A nanobody against a Bifidobacterium nucleotidyltransferase family protein

The target sequence: MTRMMSVSEHVKTADDAPSMAAEHRAEQADLTPGRIASVARPIALRNRVSELYLFGSMARGEGKADSDIDFIYQFAPDANPQIDLIALRDELEHAFGRSVDLVRKTYVTDSQHDRLRELQRVLFANSITSKPMFRIV

The starting nanobody, numbered sequentially along its chain: EVQLVESGGGLVQAGGSLGLSCSASGLSISDYKMGWYRQAPGKQREFVARIYRDGTTSYADTVKGRFTISRDNAKNTVYLQMNSLKPEDTAVYYCSSRYFGGGRYWGQGTLVTVSS

The predicted pose of the binder on its target:
């Protein structure tokens, strides 16, 4: 069982349901995983995302005002990945007022031809299996 | 082991142009989000331009239409073409790279001075 298969074990309940005020506050520096989830979930759903996970420094509570926000994503089968990925990133960056990185879920398993790129992929895959994630969608 | 080395900075008159380069070693920039930031004396470092893995770009509002970020993956180099320069563009310019989920690498910077 891979770390990606275990992501649901790290999911926190988000009963602090999103509101319009929560979306406005997402443009501020004080972002928690719950606030990120409440803002990102509707954006992801309207962009045909079937799975979305928060990882990286924001997931660990170590984010700063200028920290990037890192997501792992999977599109639903009916999505147009080229168009939908650009729209998803633009909407998320607008909502959070900072840079967003989106990583395809299958990237963990897709071998790279270039040796340096493959070493980096393997290091990334190992790093995410040892650290918490939050499932948003 | 990772190094980002900026070059191309210098003194230029307002209205002029300048091209910056950032040569990378120890990483393949094709897997990284690459960017340019700048820091004027006494101010915090601020975002200037960014080029994502998919080749799309983003710019700070203060430089849109005047600056262009680009990259050459074969040369492992990122560029910043700066046109219509203004005195407020005076700063040390830093190249950055980020792999998703990780921290940033920074160059040591190159000084750009725009005289009025």

The site combines the target's acidic D68, D70 and D101, a hydrophobic patch around V103, Y107 and F124, and helices bearing R89, E93, R117 and Q120. The starting binder meets the acidic cluster with K33 from CDR1 and R98 and R104 from CDR3. Its Y99 and F100 cover the patch, while CDR2 reaches target R89 and E93. All structures and outcomes here are computed, not measured, and real binding may differ. Each round mutates the parent, the best design so far.

Round 1 makes R98→T, Y99→W and R104→S in CDR3, and predicted binding is far weaker. The two arginines supplied salt bridges to the target's acidic cluster, and the tyrosine a hydrogen bond to target Y107. The variant cannot be placed reliably, so lost charge pairing is only a likely cause.

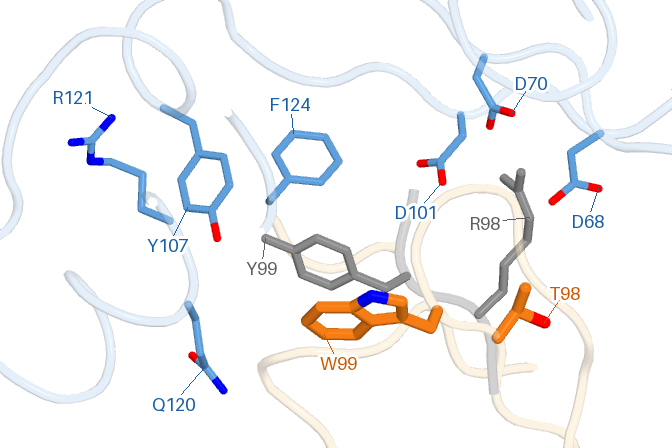
Y99→W and R98→T near target D68, D70, D101 and Y107, with old side chains gray, new ones orange and target residues blue. These views use one predicted model apiece and draw its polar contacts as dashes; a bond that most other predictions lack is treated as absent in the text.

Round 2, with Y32→K, D54→I and Y99→W, scores below the parent. Binder I54 gains contact with target I86, and K32 only grazes target Q120. The tryptophan keeps Q120 but loses the tyrosine's hold on target Y107 and F124, which may outweigh the gain.

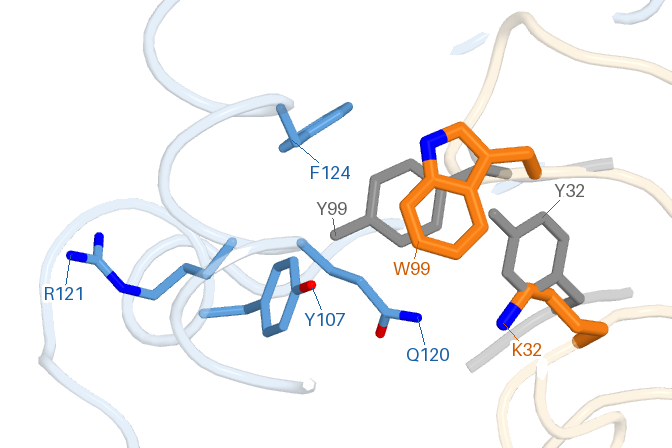
Y99→W and Y32→K beside target Y107, Q120 and F124.

Round 3 brings S30→E and D31→Q to CDR1, and predicted affinity rises. Where serine had no lasting partner, E30 forms a salt bridge with target R117. Q31 lies against both R117 and target Q120, which the aspartate only brushed. Engaging this arginine probably helps, and both mutations are carried forward.

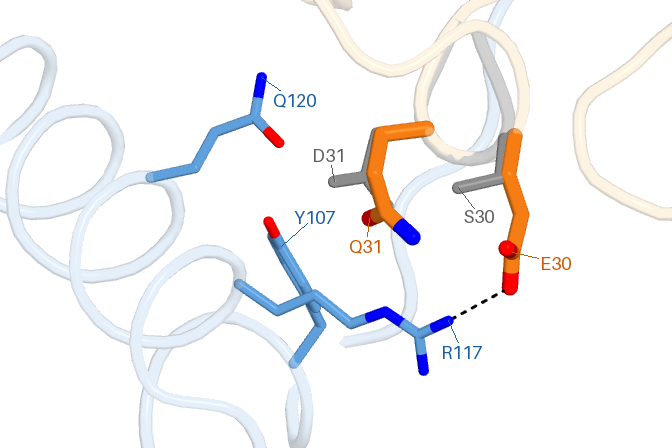
D31→Q and S30→E by target R117 and Q120, with the old binder laid onto the new pose.

With R50→Q, T56→S and F100→P, round 4 has weaker predicted binding. The two CDR2 positions keep their hydrogen bonds but lose packing against target S99 and I86. Proline retains target D101 and V103 while giving up F55, Y107 and F124. The combined loss of packing may be responsible.

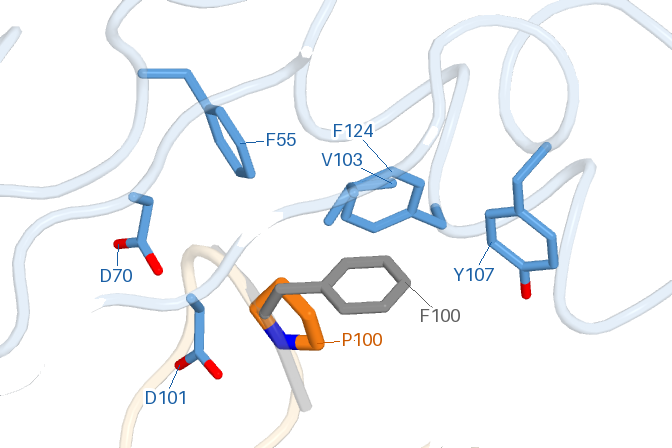
F100→P among target F55, V103, Y107 and F124.

Round 5 tries R50→L, R53→H and F100→G, and predicted affinity falls sharply. No dependable pose emerges. Leucine cannot make a side-chain hydrogen bond to target S99, and glycine offers the hydrophobic patch no side chain, so either could contribute.

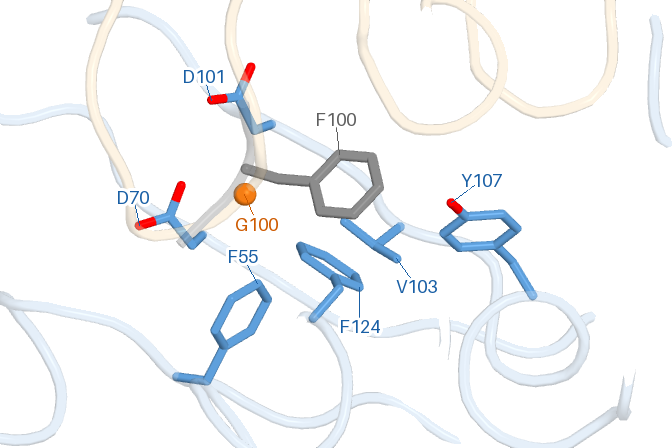
F100→G with target F55, V103, Y107 and F124.

Round 6 pairs F100→P with G103→E and scores about level with the parent, which is retained. Proline touches target D101, V103 and F124, while binder E103 finds no steady partner. Binder Y99 also loses target Y107 and Q120. The ring at position 100 appears dispensable here, though the contacts do not explain why these losses cost so little.

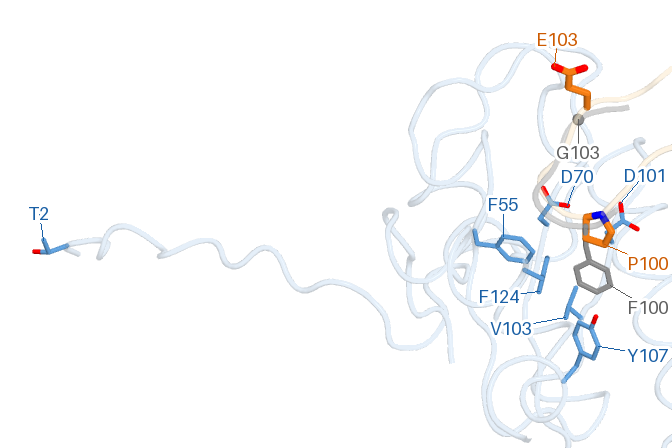
F100→P and G103→E with target T2, V103, Y107 and F124.

In round 7, Y52→R, F100→P and G103→P weaken predicted binding. Binder R52 forms a salt bridge with target E93 but sits close to target R89, where like charges may repel. P100 covers less of the patch and P103 makes no stable contact. Binder R50 and Y99 also lose their hydrogen bonds, so the cost may be spread across loops.

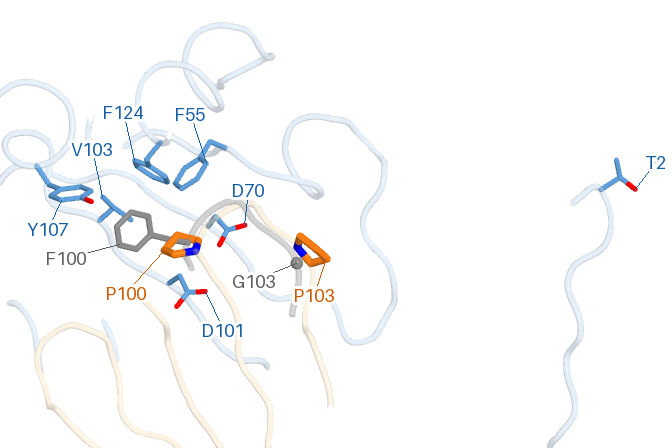
F100→P and G103→P near target T2, D101, V103 and F124.

Round 8 combines T56→A, R98→F and Y105→F and scores far below the parent. The binder's placement is uncertain. Phenylalanine cannot replace R98's salt bridges, nor alanine the hydroxyl that could bond to target R89. Binder Y105 had no regular contact to lose.

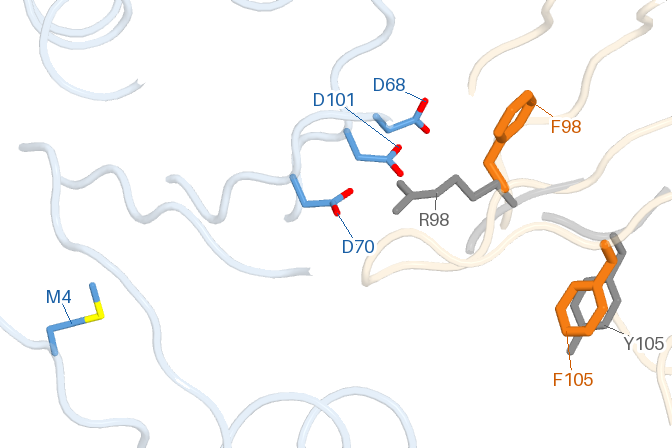
R98→F and Y105→F with target M4, D68, D70 and D101.

After Q31→T, F100→K and R104→V in round 9, predicted affinity falls steeply. T31 hardly reaches target R117, V104 loses the bridge to target D68, and K100 puts a charge against the hydrophobic patch. The binder shifts, and its R53 replaces K33 in pairing with target D101, apparently without making up the losses.

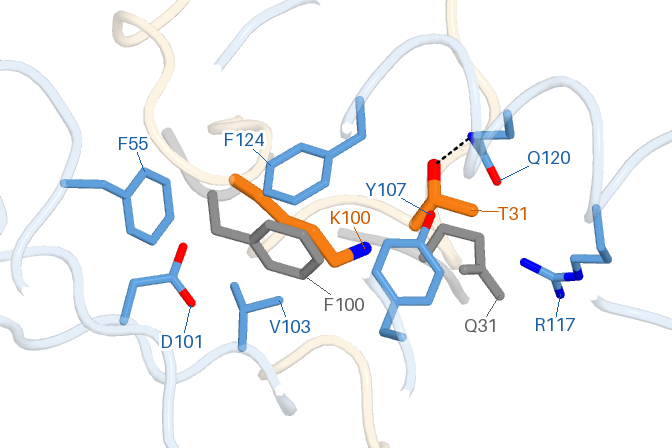
F100→K and Q31→T beside target V103, Y107, R117 and F124.

Round 10 introduces S28→D, T57→I and F100→P, and predicted binding is stronger. Binder D28 joins E30 in pairing with target R117, while position 57 stays off the target. Proline touches only target V103, and binder R50 loses its hydrogen bond to target S99. The new salt bridge plausibly outweighs these losses, though it is not tested alone. All three mutations enter the parent.

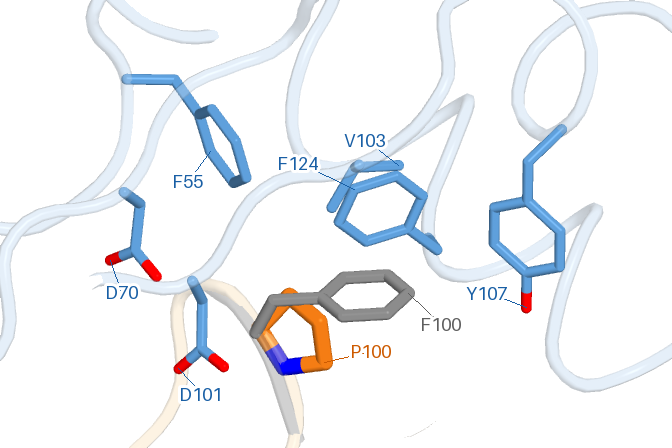
F100→P facing target F55, V103, Y107 and F124.

Round 11, with E30→I, K33→N and G101→W, scores far below this parent. It yields no trustworthy pose. The charges that paired with target R117, D68 and D101 are gone, and tryptophan may crowd the spot where the glycine backbone bonded to target D70.

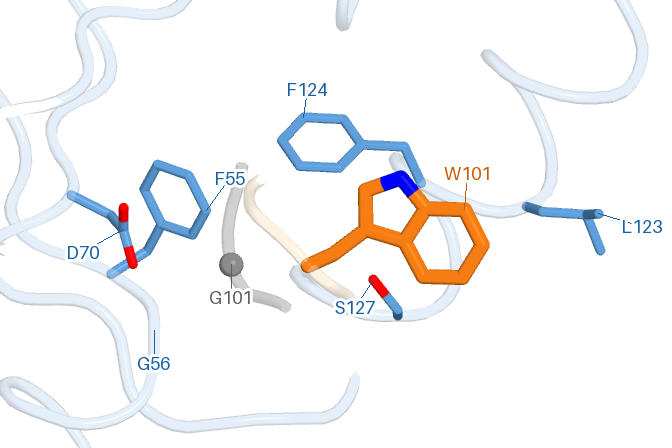
G101→W near target F55, G56, D70 and F124.

R98→Y and Y99→F make predicted binding much weaker in round 12. Y98 still lies against the acidic cluster and hydrogen-bonds to target D70, but forms no salt bridges. F99 keeps target F124 and loses Y107 and Q120. Filling the space seems insufficient without the charge, the hydroxyl or both.

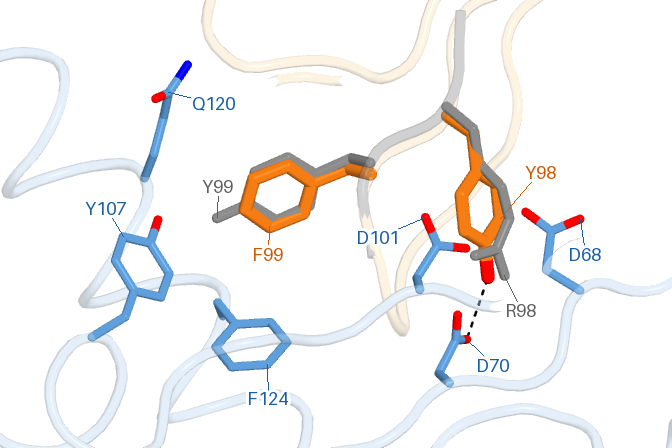
R98→Y and Y99→F with target D68, D70, D101, Y107 and F124.

Round 13 makes E30→S, Q31→D and Y99→L, and predicted affinity falls a long way. None of the new residues holds a contact, the binder moves, and its D28 parts from target R117. Losing both that arginine and the tyrosine's contacts probably exceeds the benefit of binder R50 regaining target S99.

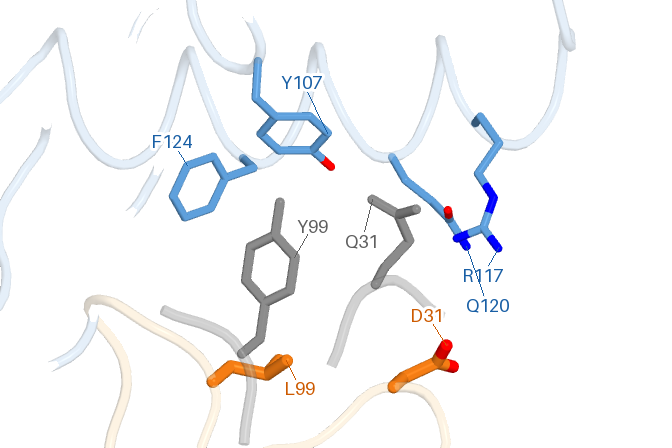
Y99→L and Q31→D by target Y107, R117, Q120 and F124.

With Y52→V, T56→Y and G101→D, round 14 scores far below the parent. The modelled complex is too uncertain to read. The old CDR2 residues bonded to target E93 and R89, and the new aspartate would bring a negative charge near target D70, a possible source of repulsion.

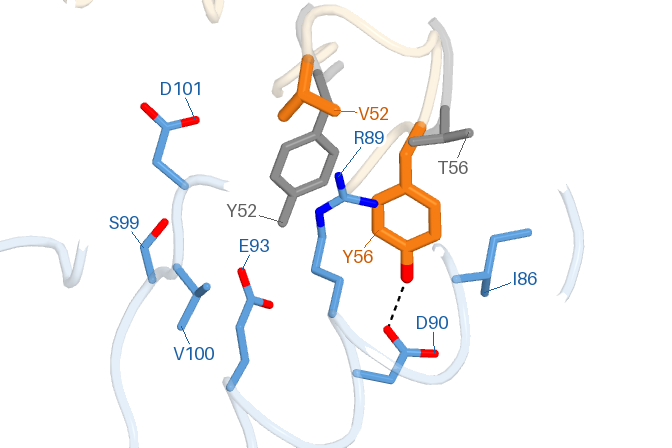
T56→Y and Y52→V beside target I86, R89 and E93.

Round 15 tests Q31→D and R53→Q, and predicted binding is far weaker. Binder D31 gains a salt bridge to target R117 as D28 loses its own, suggesting that the acids compete. Q53 gives up the arginine's hydrogen bond and packing with target Y107, which may matter as much.

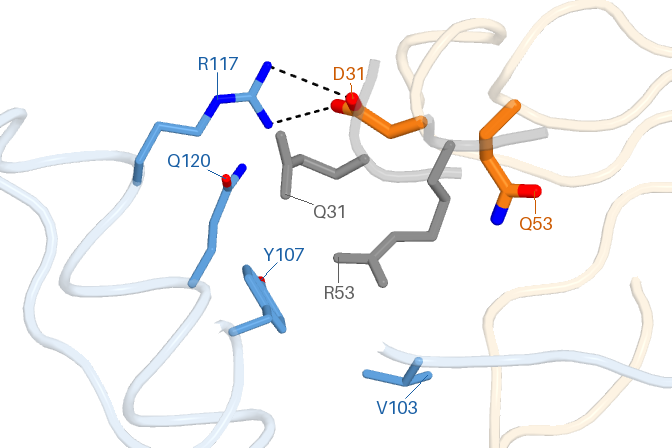
Q31→D and R53→Q near target Y107, R117 and Q120.

Round 16 makes T56→S, G102→E and G103→E, and predicted affinity rises. Serine keeps the hydrogen bond to target R89 but loses contact with I86, and neither glutamate settles on the target. The contacts do not explain the gain. All three mutations are kept.

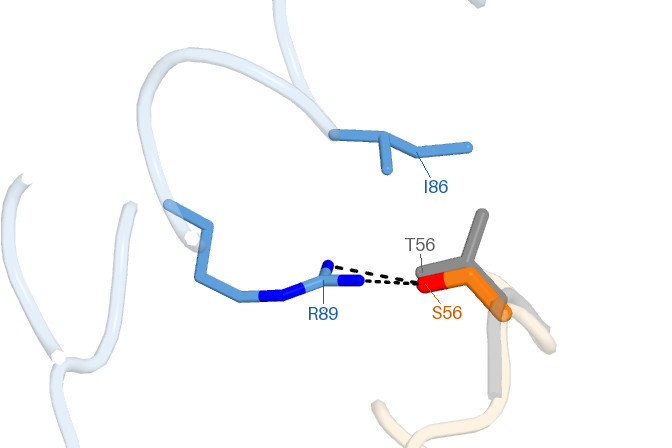
T56→S beside target I86 and R89.

In round 17, D54→E, Y99→N and R104→N score far below the parent. Binder E54 gains packing with target L85 and a salt bridge to R89. However, N99 merely skims target F124, N104 loses target D68, and binder D28 and Q31 release target R117. The new bridge seems too little compensation.

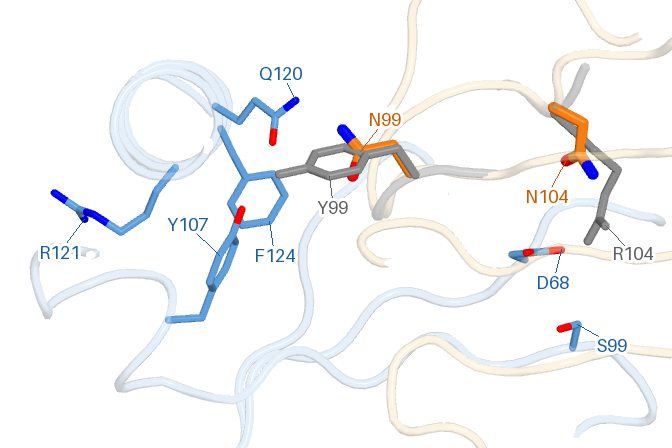
Y99→N and R104→N with target D68, Y107, Q120 and F124.

Round 18 tries Y52→I, S56→R and R98→N, and predicted binding is much weaker. With no reliable pose, the reasons are tentative: isoleucine cannot hydrogen-bond to target E93, R56 would face the like charge of target R89, and asparagine leaves the acidic cluster short of a positive partner.

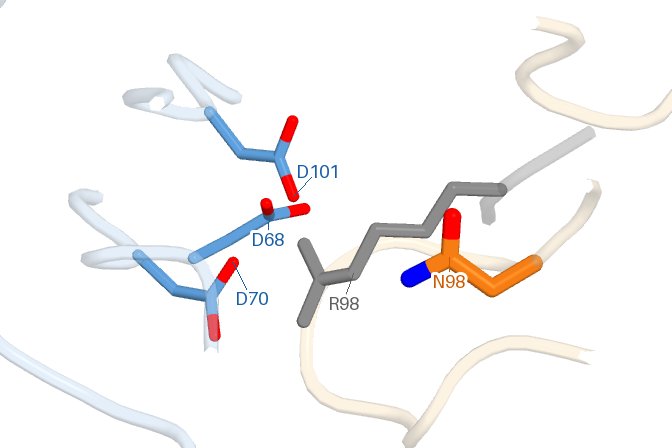
R98→N at target D68, D70 and D101.

The best design comes from round 16 and scores far above the start, with a confidently predicted interface. It carries S28→D, S30→E, D31→Q, T56→S, T57→I, F100→P, G102→E and G103→E.

Its sequence: EVQLVESGGGLVQAGGSLGLSCSASGLDIEQYKMGWYRQAPGKQREFVARIYRDGSISYADTVKGRFTISRDNAKNTVYLQMNSLKPEDTAVYYCSSRYPGEERYWGQGTLVTVSS

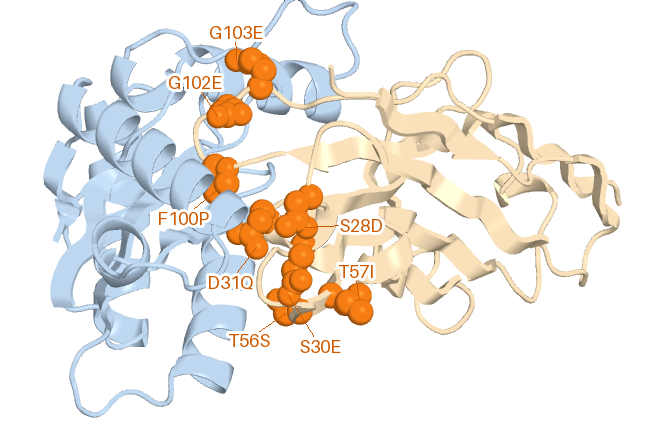
The whole final complex, with the target pale blue, the binder pale orange and side chains that differ from the start as orange spheres.

The predictions favor a binder that matches charge in two places: K33, R98 and R104 against the target's acidic cluster, and acidic D28 and E30, with neutral Q31, around target R117. They favor tyrosine at binder position 99, bonding to target Y107 and lying against Q120 and F124, with binder R53 also reaching Y107. Binder Y52 and a small hydroxyl residue at 56 suit target E93 and R89, while binder G101 offers its backbone to target D70. Position 100 accepts phenylalanine or proline.

Because every round mixes mutations, these individual roles are inferences. Still, every design that replaces binder R98, Y99, R104, Y52 or G101 scores below its parent. The predictions argue against removing positive charge from the acidic cluster, placing arginine beside target R89, or trading the hold on target R117 for a new contact elsewhere.